# Ferrous Iron Transport Protein A: Working Through a Binder's Interface

The target is ferrous iron transport protein A from Bacteroidota.

Target sequence: MSVIPLSSLSMGDKAIIISLDNSTLGLKLMEMGCLPGEAIEINYIAPLGDPISVQIGNYILGLRKSEAEAVKVKKQ

Starting binder sequence: DAKKIKKVLKDARKKLEKAKTQGELEKLKRKGEKQLLKLKEKDGGPLEWQYRFAADLLHDDADEAKKVSDKDLEEYKNMVKKAIDDVSNIVQ

In silico complex, binder last:
């Protein structure tokens, strides 16, 4: 049971957000709904690796791979 | 409200079918990306993430562009077209 980047997950994977980088990007992602404790599911990864679509609660958020790298999760 | 995004993607898809070289493909993708980013700045508001999501689809990564060969060009085009179709269904 390890904490890994969200960007390392595959389509259909479910996880819990543990932390975000303590940076301007991390603050932006929290404003977008990527909050610690939230359940997150990978809905779609484009064939070239990004963009990535995720489900958080009742809404969908789009991420670049680099943004997903800033989100640390524990896979379920 | 996502109609403008879907129109840009549809137009890009049609043009990508006719692209015969990597250079043509990359130019078409950049053109579509630029158009979406302009619309995002102008009309973004509550749809900003959807514009960005579609623009990211068309974004050329220099490293990925180096991987495309003549043999792989048609497969690459198919991947882009599939991604366009998928994203068009995602944005609402």
């Amino acid at each position: 049971m390890s904490v890994i980047p969200l960007s390392s997950l595959s389509m259909g994977d479910k996880a819990i957000i543990i932390s975000l980088d303590n940076s301007t990007l991390g603050l932006k992602l929290m404003e977008m709904g990527c909050l610690p404790g939230e359940a997150i599911e990978i809905n779609y990864i484009a064939p070239l690796g990004d963009p990535i679509s995720v489900q958080i609660g009742n809404y969908i958020l789009g991420l670049r791979k680099s943004e997903a790298e800033a989100v640390k999760v524990k896979k379920q | 409200d996502a109609k403008k995004i879907k129109k840009v993607l549809k137009d890009a898809r049609k043009k990508l079918e006719k692209a015969k070289t990597q250079g043509e493909l990359e130019k078409l993708k950049r053109k579509g990306e630029k158009q979406l980013l302009k619309l995002k700045e102008k009309d973004g508001g509550p749809l900003e993430w959807q514009y960005r999501f579609a623009a990211d689809l068309l974004h050329d990564d220099a490293d990925e562009a180096k991987k495309v060969s003549d043999k792989d060009l048609e497969e690459y085009k198919n991947m882009v077209k599939k991604a366009i179709d998928d994203v068009s269904n995602i944005v609402q």

Structures and outcomes alike are computed, not measured: each swap's effect is inferred from how a structure prediction model rates the interface.

## Helix 3 at position 53

Assume F53M + E64Y were introduced into the starting design, the first incumbent. Is binding to the target predicted to drop?

Prediction: No, it's predicted to stay level, and the incumbent stays. Both positions lie on the binder's helix 3. Phe53 rests against the target's Pro51, Ile52, Ser53 and Gly62; Met53 keeps all of these but Ile52. Glu64 only grazes the target's Leu48, while Tyr64 settles against it. Methionine is also large and nonpolar, which may be why it stands in for phenylalanine here.

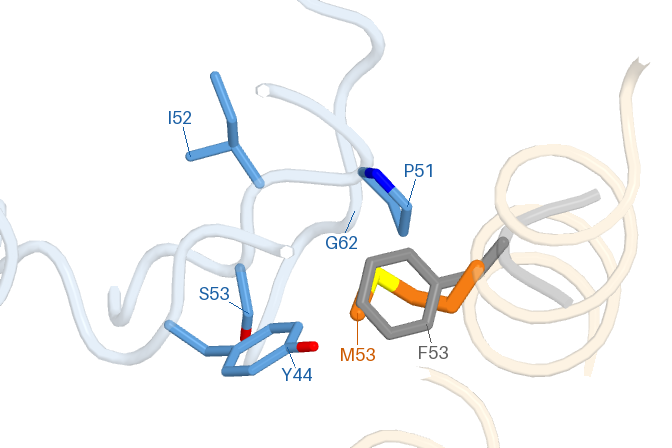
F53M beside the target's Pro51, Ser53 and Gly62, with the old side chain in gray, the new one in orange and the target's residues in blue. The close-ups each come from a single predicted structure, whose polar contacts are dashed; the text follows the consensus of the predictions, so the two can differ.

Would F53V + L57F help or hurt the interaction with the target?

Prediction: Hurt. The incumbent is unchanged. Before the swaps, the binder's Phe53 covers the target's Pro51, Ile52, Ser53 and Gly62, and Leu57, one helical turn along, touches Pro51. Afterwards the model no longer places the binder with confidence, so there are no new contacts to read. Valine's smaller side chain may fill too little space, but the two swaps came together and the blame can't be divided.

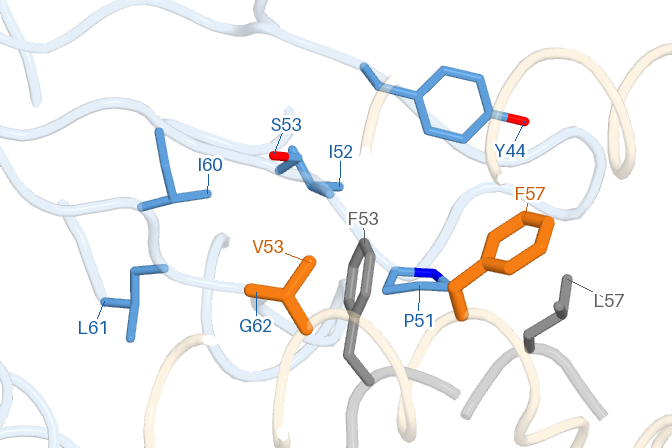
F53V + L57F near the target's Pro51, Ile52, Ser53 and Gly62.

What happens to binding of the target when the binder carries F53Y?

Prediction: Binding probably deteriorates, and the incumbent holds its place. This swap is alone, so the result belongs to position 53. Tyrosine is phenylalanine plus a hydroxyl, yet the model again loses its confident placement against the target. One inference is that the added polar group suits this largely nonpolar contact poorly.

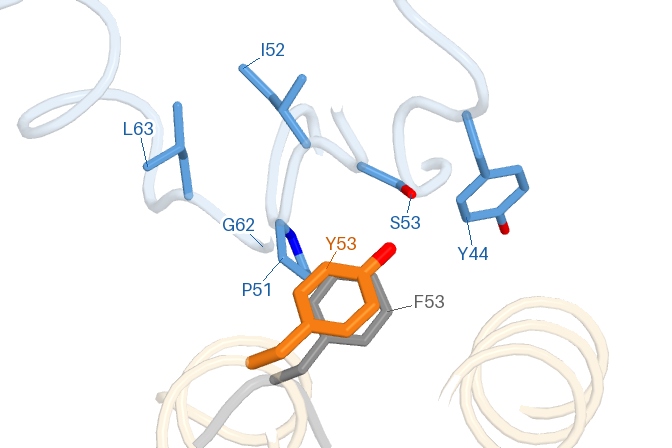
F53Y near the target's Pro51, Ile52, Ser53 and Gly62.

## The outer faces of helices 2, 3 and 4

D60N: keep or toss, binding-wise?

Prediction: Either. Binding is unaffected, so the incumbent carries on. Neither Asp60 nor Asn60, on helix 3, has a steady contact with the target in this round. Elsewhere on the binder, Trp49 lets go of the target's Gly62 and Ala83 of its Pro47. With no contact at position 60 itself, removing the charge probably matters little in this setting.

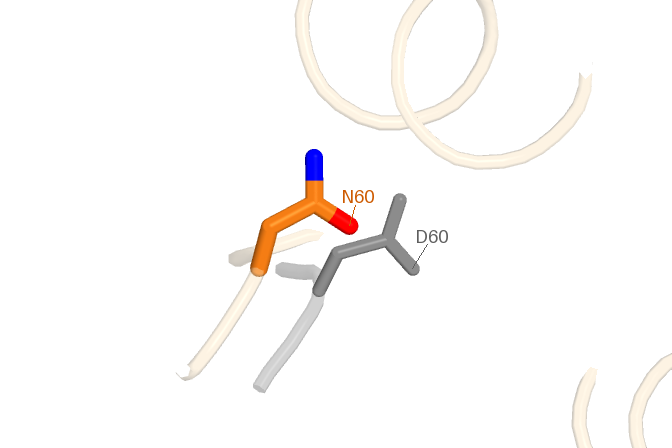
D60N on the binder, with no target residue close enough to be drawn.

Assume E64F + M79N were introduced. Is binding to the target predicted to drop?

Prediction: No, it's predicted to stay level; the incumbent remains. Phe64 finds no steady partner where Glu64 had only grazed the target's Leu48. On helix 4, Asn79 still touches Pro47 and Leu48, as Met79 did. Around them the binder's Arg52 gains a hydrogen bond to the backbone of the target's Gly62, while Trp49, Asp56 and Ala83 each lose a contact. These gains and losses may roughly cancel.

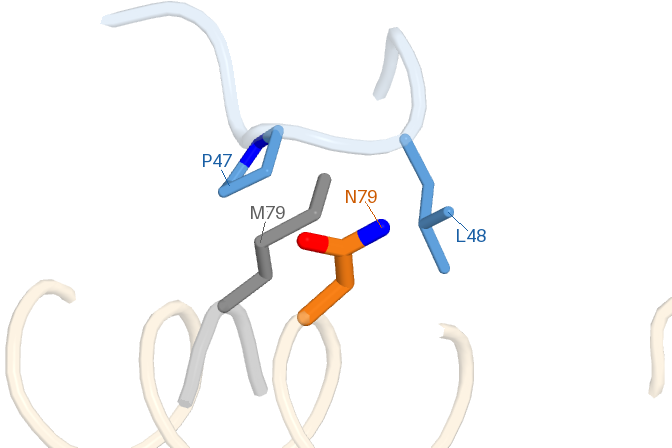
M79N beside the target's Pro47 and Leu48.

Would K29L + K77R help or hurt the interaction with the target?

Prediction: Help, and by a large margin. The pair becomes the new incumbent. Lys29, on helix 2, had only a marginal contact with the target's Leu48, and Leu29 has no steady one; position 77, on helix 4, has none before or after. Elsewhere, the binder's Asp60 now forms a salt bridge with the target's Arg64, and Arg52 a hydrogen bond to the backbone of Gly62, while Tyr76 loses Leu48 and Asp86 its hydrogen bond to Tyr44. The swapped residues' own contacts don't explain the jump, and neither swap can claim it alone.

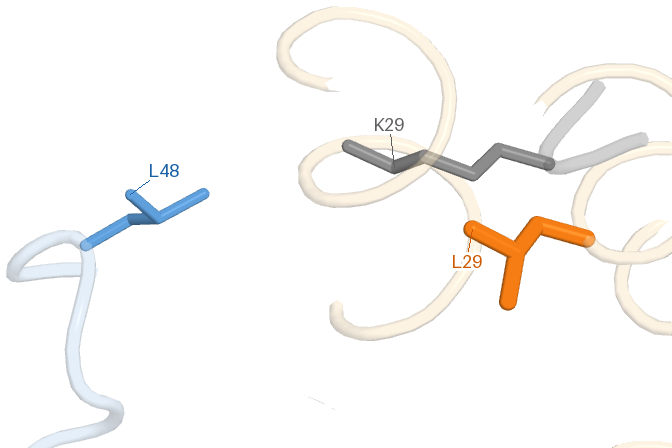
K29L near the target's Leu48.

## Around the target's Leu48

What happens to binding of the target when the binder carries D61L?

Prediction: Binding probably improves, and D61L joins the incumbent. Asp61, on helix 3, sits at the edge of contact with the target's Leu48; Leu61 rests firmly against it. Trading a charged side chain for a nonpolar one beside a leucine is a likely reason for the gain.

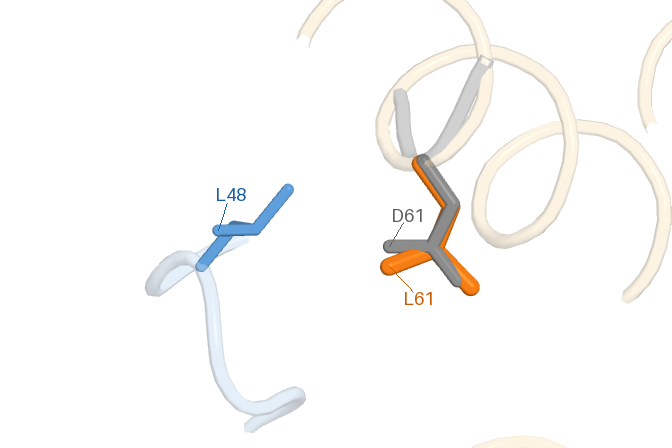
D61L against the target's Leu48.

E64P + D86T: keep or toss, binding-wise?

Prediction: Toss; binding becomes far worse, and the incumbent stands. Glu64 touches the target's Leu48, and Pro64 does not. On helix 4, Thr86 keeps Asp86's contact with Tyr44. The binder's Asp60 also loses its salt bridge with Arg64, and Arg52 now sits close to that same positive charge. Proline fits poorly within a helix, so it is a plausible culprit, though the round doesn't separate the two swaps.

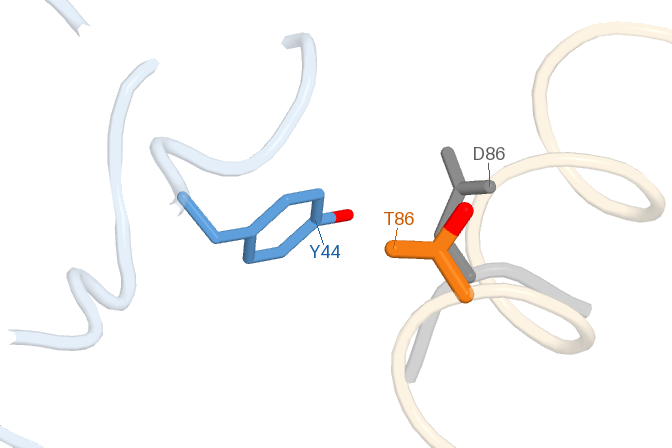
D86T beside the target's Tyr44.

Assume E64Y were introduced. Is binding to the target predicted to drop?

Prediction: No, it's predicted to stay level, leaving the incumbent in place. Glu64 and Tyr64 both lie against the target's Leu48. The ring offers more nonpolar surface than the acid, but apparently no net advantage here.

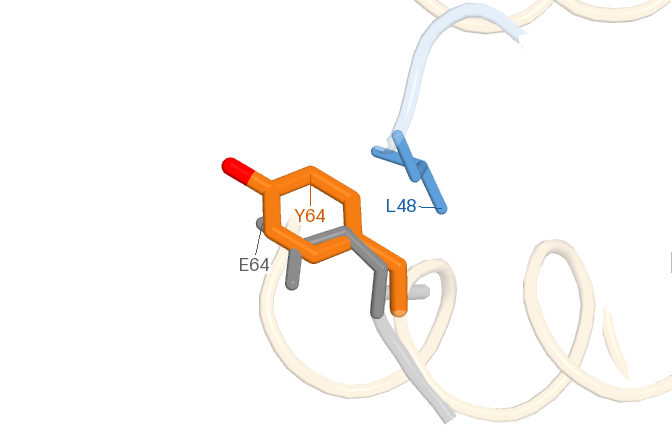
E64Y against the target's Leu48.

Would M79L help or hurt the interaction with the target?

Prediction: Neither, really. The incumbent is kept. Met79 touches both Pro47 and Leu48 of the target; Leu79 holds on to Pro47 only. Both side chains are nonpolar and of similar size, which probably explains the small effect.

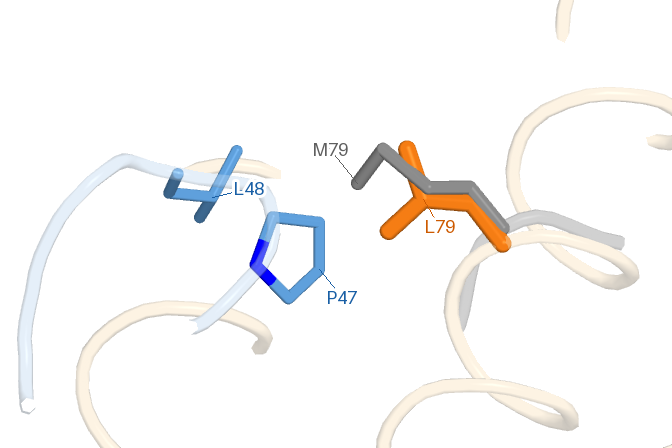
M79L beside the target's Pro47 and Leu48.

## The charged patch and the target's Tyr44

What happens to binding of the target when the binder carries D60F + M79Y?

Prediction: Binding probably deteriorates, and severely; the incumbent is untouched. Asp60 had paired with the target's Arg64 while sitting uncomfortably near Asp50, another negative charge. Phe60 lies against Asp50 and Pro51 instead. Tyr79 keeps Pro47 and Leu48 and even adds a hydrogen bond to Leu48's backbone, while the binder's Leu61 loses Leu48. A nonpolar ring may suit the charged surroundings of position 60 badly, but the swaps were not tested apart.

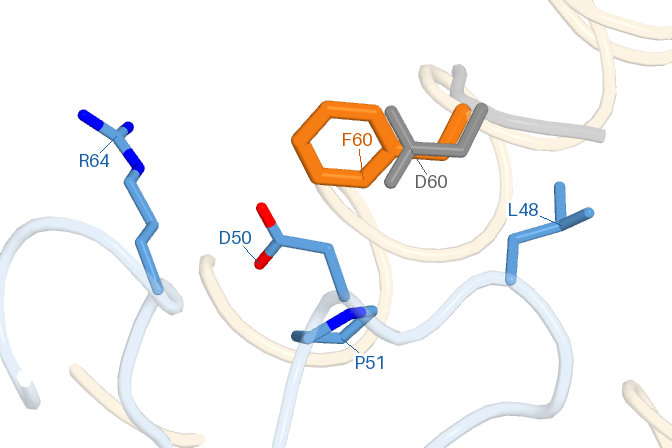
D60F near the target's Asp50, Pro51 and Arg64.

V87L: keep or toss, binding-wise?

Prediction: Toss; binding worsens, and the incumbent continues. Val87, on helix 4, touches the target's Tyr44, and Leu87 has no steady contact. The difference is mainly one of size, so the bulkier side chain may not fit the space beside the tyrosine.

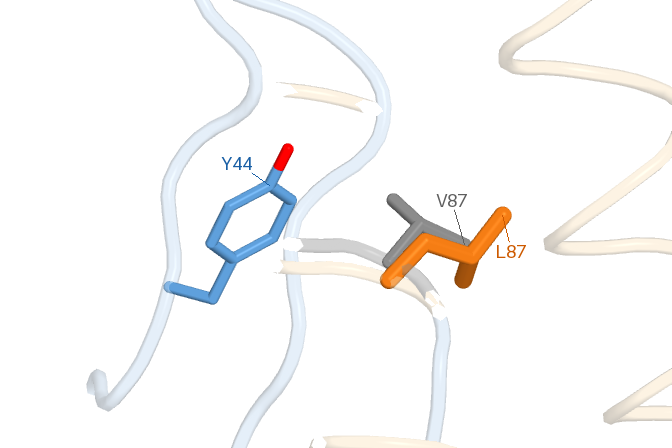
V87L near the target's Tyr44.

Assume R52M + L61M were introduced. Is binding to the target predicted to drop?

Prediction: No, it's predicted to stay level, so the incumbent doesn't change. Arg52, on helix 3, gives up a salt bridge with the target's Glu67, and Met52 has no steady contact. Met61 stays against Leu48, as Leu61 did. Either the salt bridge adds little overall or the other swap makes up for it; this round can't say which.

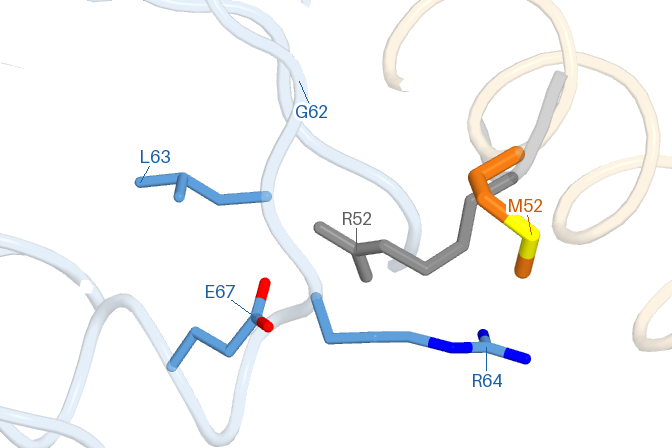
R52M near the target's Gly62, Arg64 and Glu67.

Would D56Y + D60E help or hurt the interaction with the target?

Prediction: Hurt, and badly. The incumbent stays. Asp56 and Asp60 both form salt bridges with the target's Arg64, and both bridges vanish. Tyr56 gains a hydrogen bond to Asp50 and touches Pro51 and Arg64, while Glu60 is left near Asp50's like charge. Losing both negative partners of Arg64 may outweigh what the tyrosine gains, though the two swaps' shares are unknown.

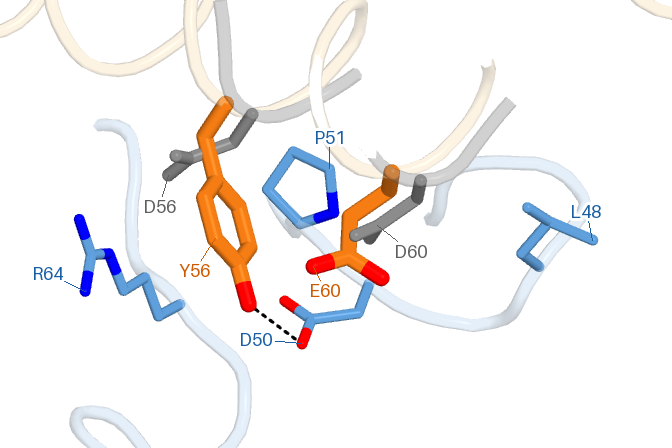
D56Y + D60E near the target's Asp50, Pro51 and Arg64.

## From the target's Gly62 to the binder's C-terminus

What happens to binding of the target when the binder carries W49L?

Prediction: Binding probably stays level, and the incumbent is retained. Trp49, on helix 3, touches the target's Ile60, Leu61 and Gly62. Leu49 reaches Met32, Tyr59 and Leu61 instead. One nonpolar set of contacts replaces another, which may be why so large a change in size costs little.

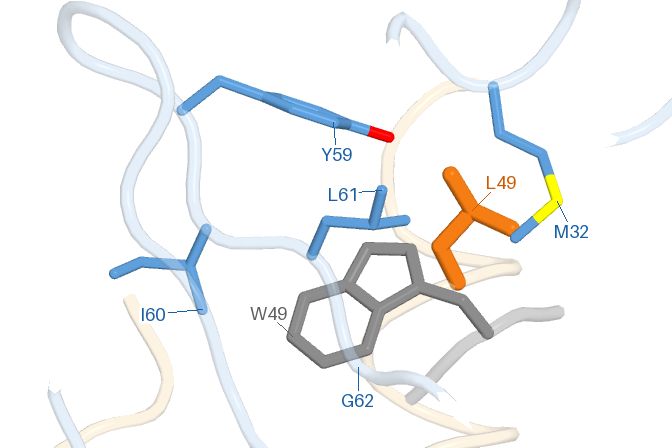
W49L near the target's Met32, Tyr59 and Leu61.

F53M + D60N: keep or toss, binding-wise?

Prediction: Keep; binding improves, and the pair enters the incumbent. Met53 holds the target's Pro51, Ser53 and Gly62 but gives up Tyr44 and Ile52. Asn60 swaps the salt bridge with Arg64 for a hydrogen bond to Asp50's backbone. Being neutral, it also ends the repulsion between two acids, a likely benefit. The round doesn't show how much each swap contributes.

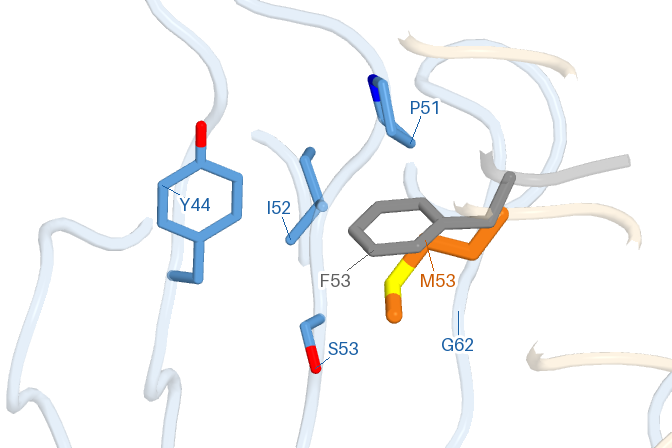
F53M beside the target's Pro51, Ser53 and Gly62.

Assume Q92Y were introduced. Is binding to the target predicted to drop?

Prediction: Yes, predicted to drop by a large amount, so the incumbent survives. Gln92, in the binder's C-terminal loop, touches the target's Ile60. Tyr92 does too, and adds a hydrogen bond to that residue's backbone. Met53 loses Ser53, but the contacts as a whole don't account for so steep a fall.

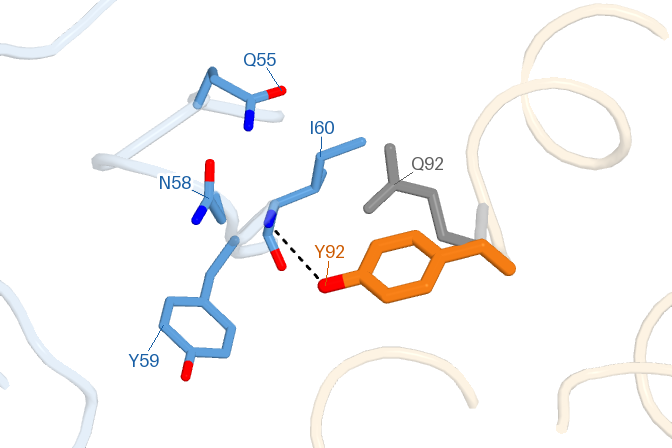
Q92Y near the target's Ile60 and its neighbors.

## What this target wants from a binder

The last incumbent is the best design overall, predicted to be far better than the start. It carries K29L, K77R, D61L, F53M and D60N.

Final binder sequence: DAKKIKKVLKDARKKLEKAKTQGELEKLLRKGEKQLLKLKEKDGGPLEWQYRMAADLLHNLADEAKKVSDKDLEEYRNMVKKAIDDVSNIVQ

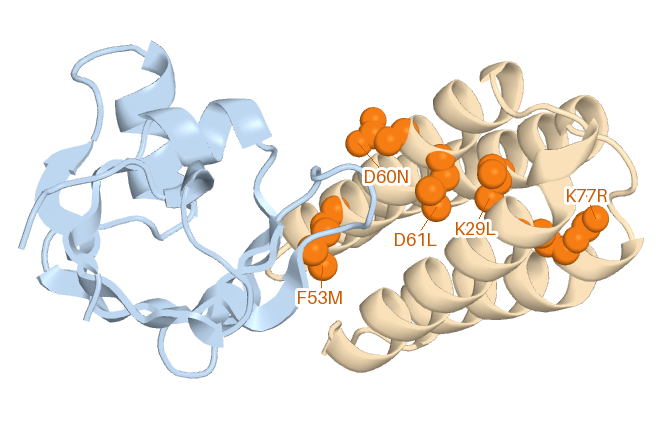
The whole final complex, with the target in pale blue, the binder in pale orange and the side chains that differ from the start as orange spheres.

The predictions favor a nonpolar core on helix 3. Position 53 wants a large nonpolar side chain, methionine or phenylalanine, against the target's Pro51 and Gly62; tyrosine is best avoided, and valine is doubtful. Position 49 accepts tryptophan or leucine. Leu57 covers Pro51, and its one replacement was tested only alongside F53V.

Near the target's charges, Asp56 pairs with Arg64 and looks worth keeping. Position 60 seems to prefer a small polar residue, with asparagine in the best design; phenylalanine and glutamate appeared only in poor pairs. Arg52 bonds to Glu67 and to Gly62's backbone, yet may be replaceable.

Around Leu48 and Pro47, leucine is the clear choice over aspartate at position 61. Position 64 tolerates glutamate or tyrosine, with proline a suspected hazard. Position 79 takes methionine or leucine.

On helix 4, valine at 87 suits Tyr44 better than leucine does. At the C-terminus, Gln92 should stay, and tyrosine should be avoided there. Finally, K29L + K77R is a reminder that a large predicted gain can come without new contacts at the swapped positions.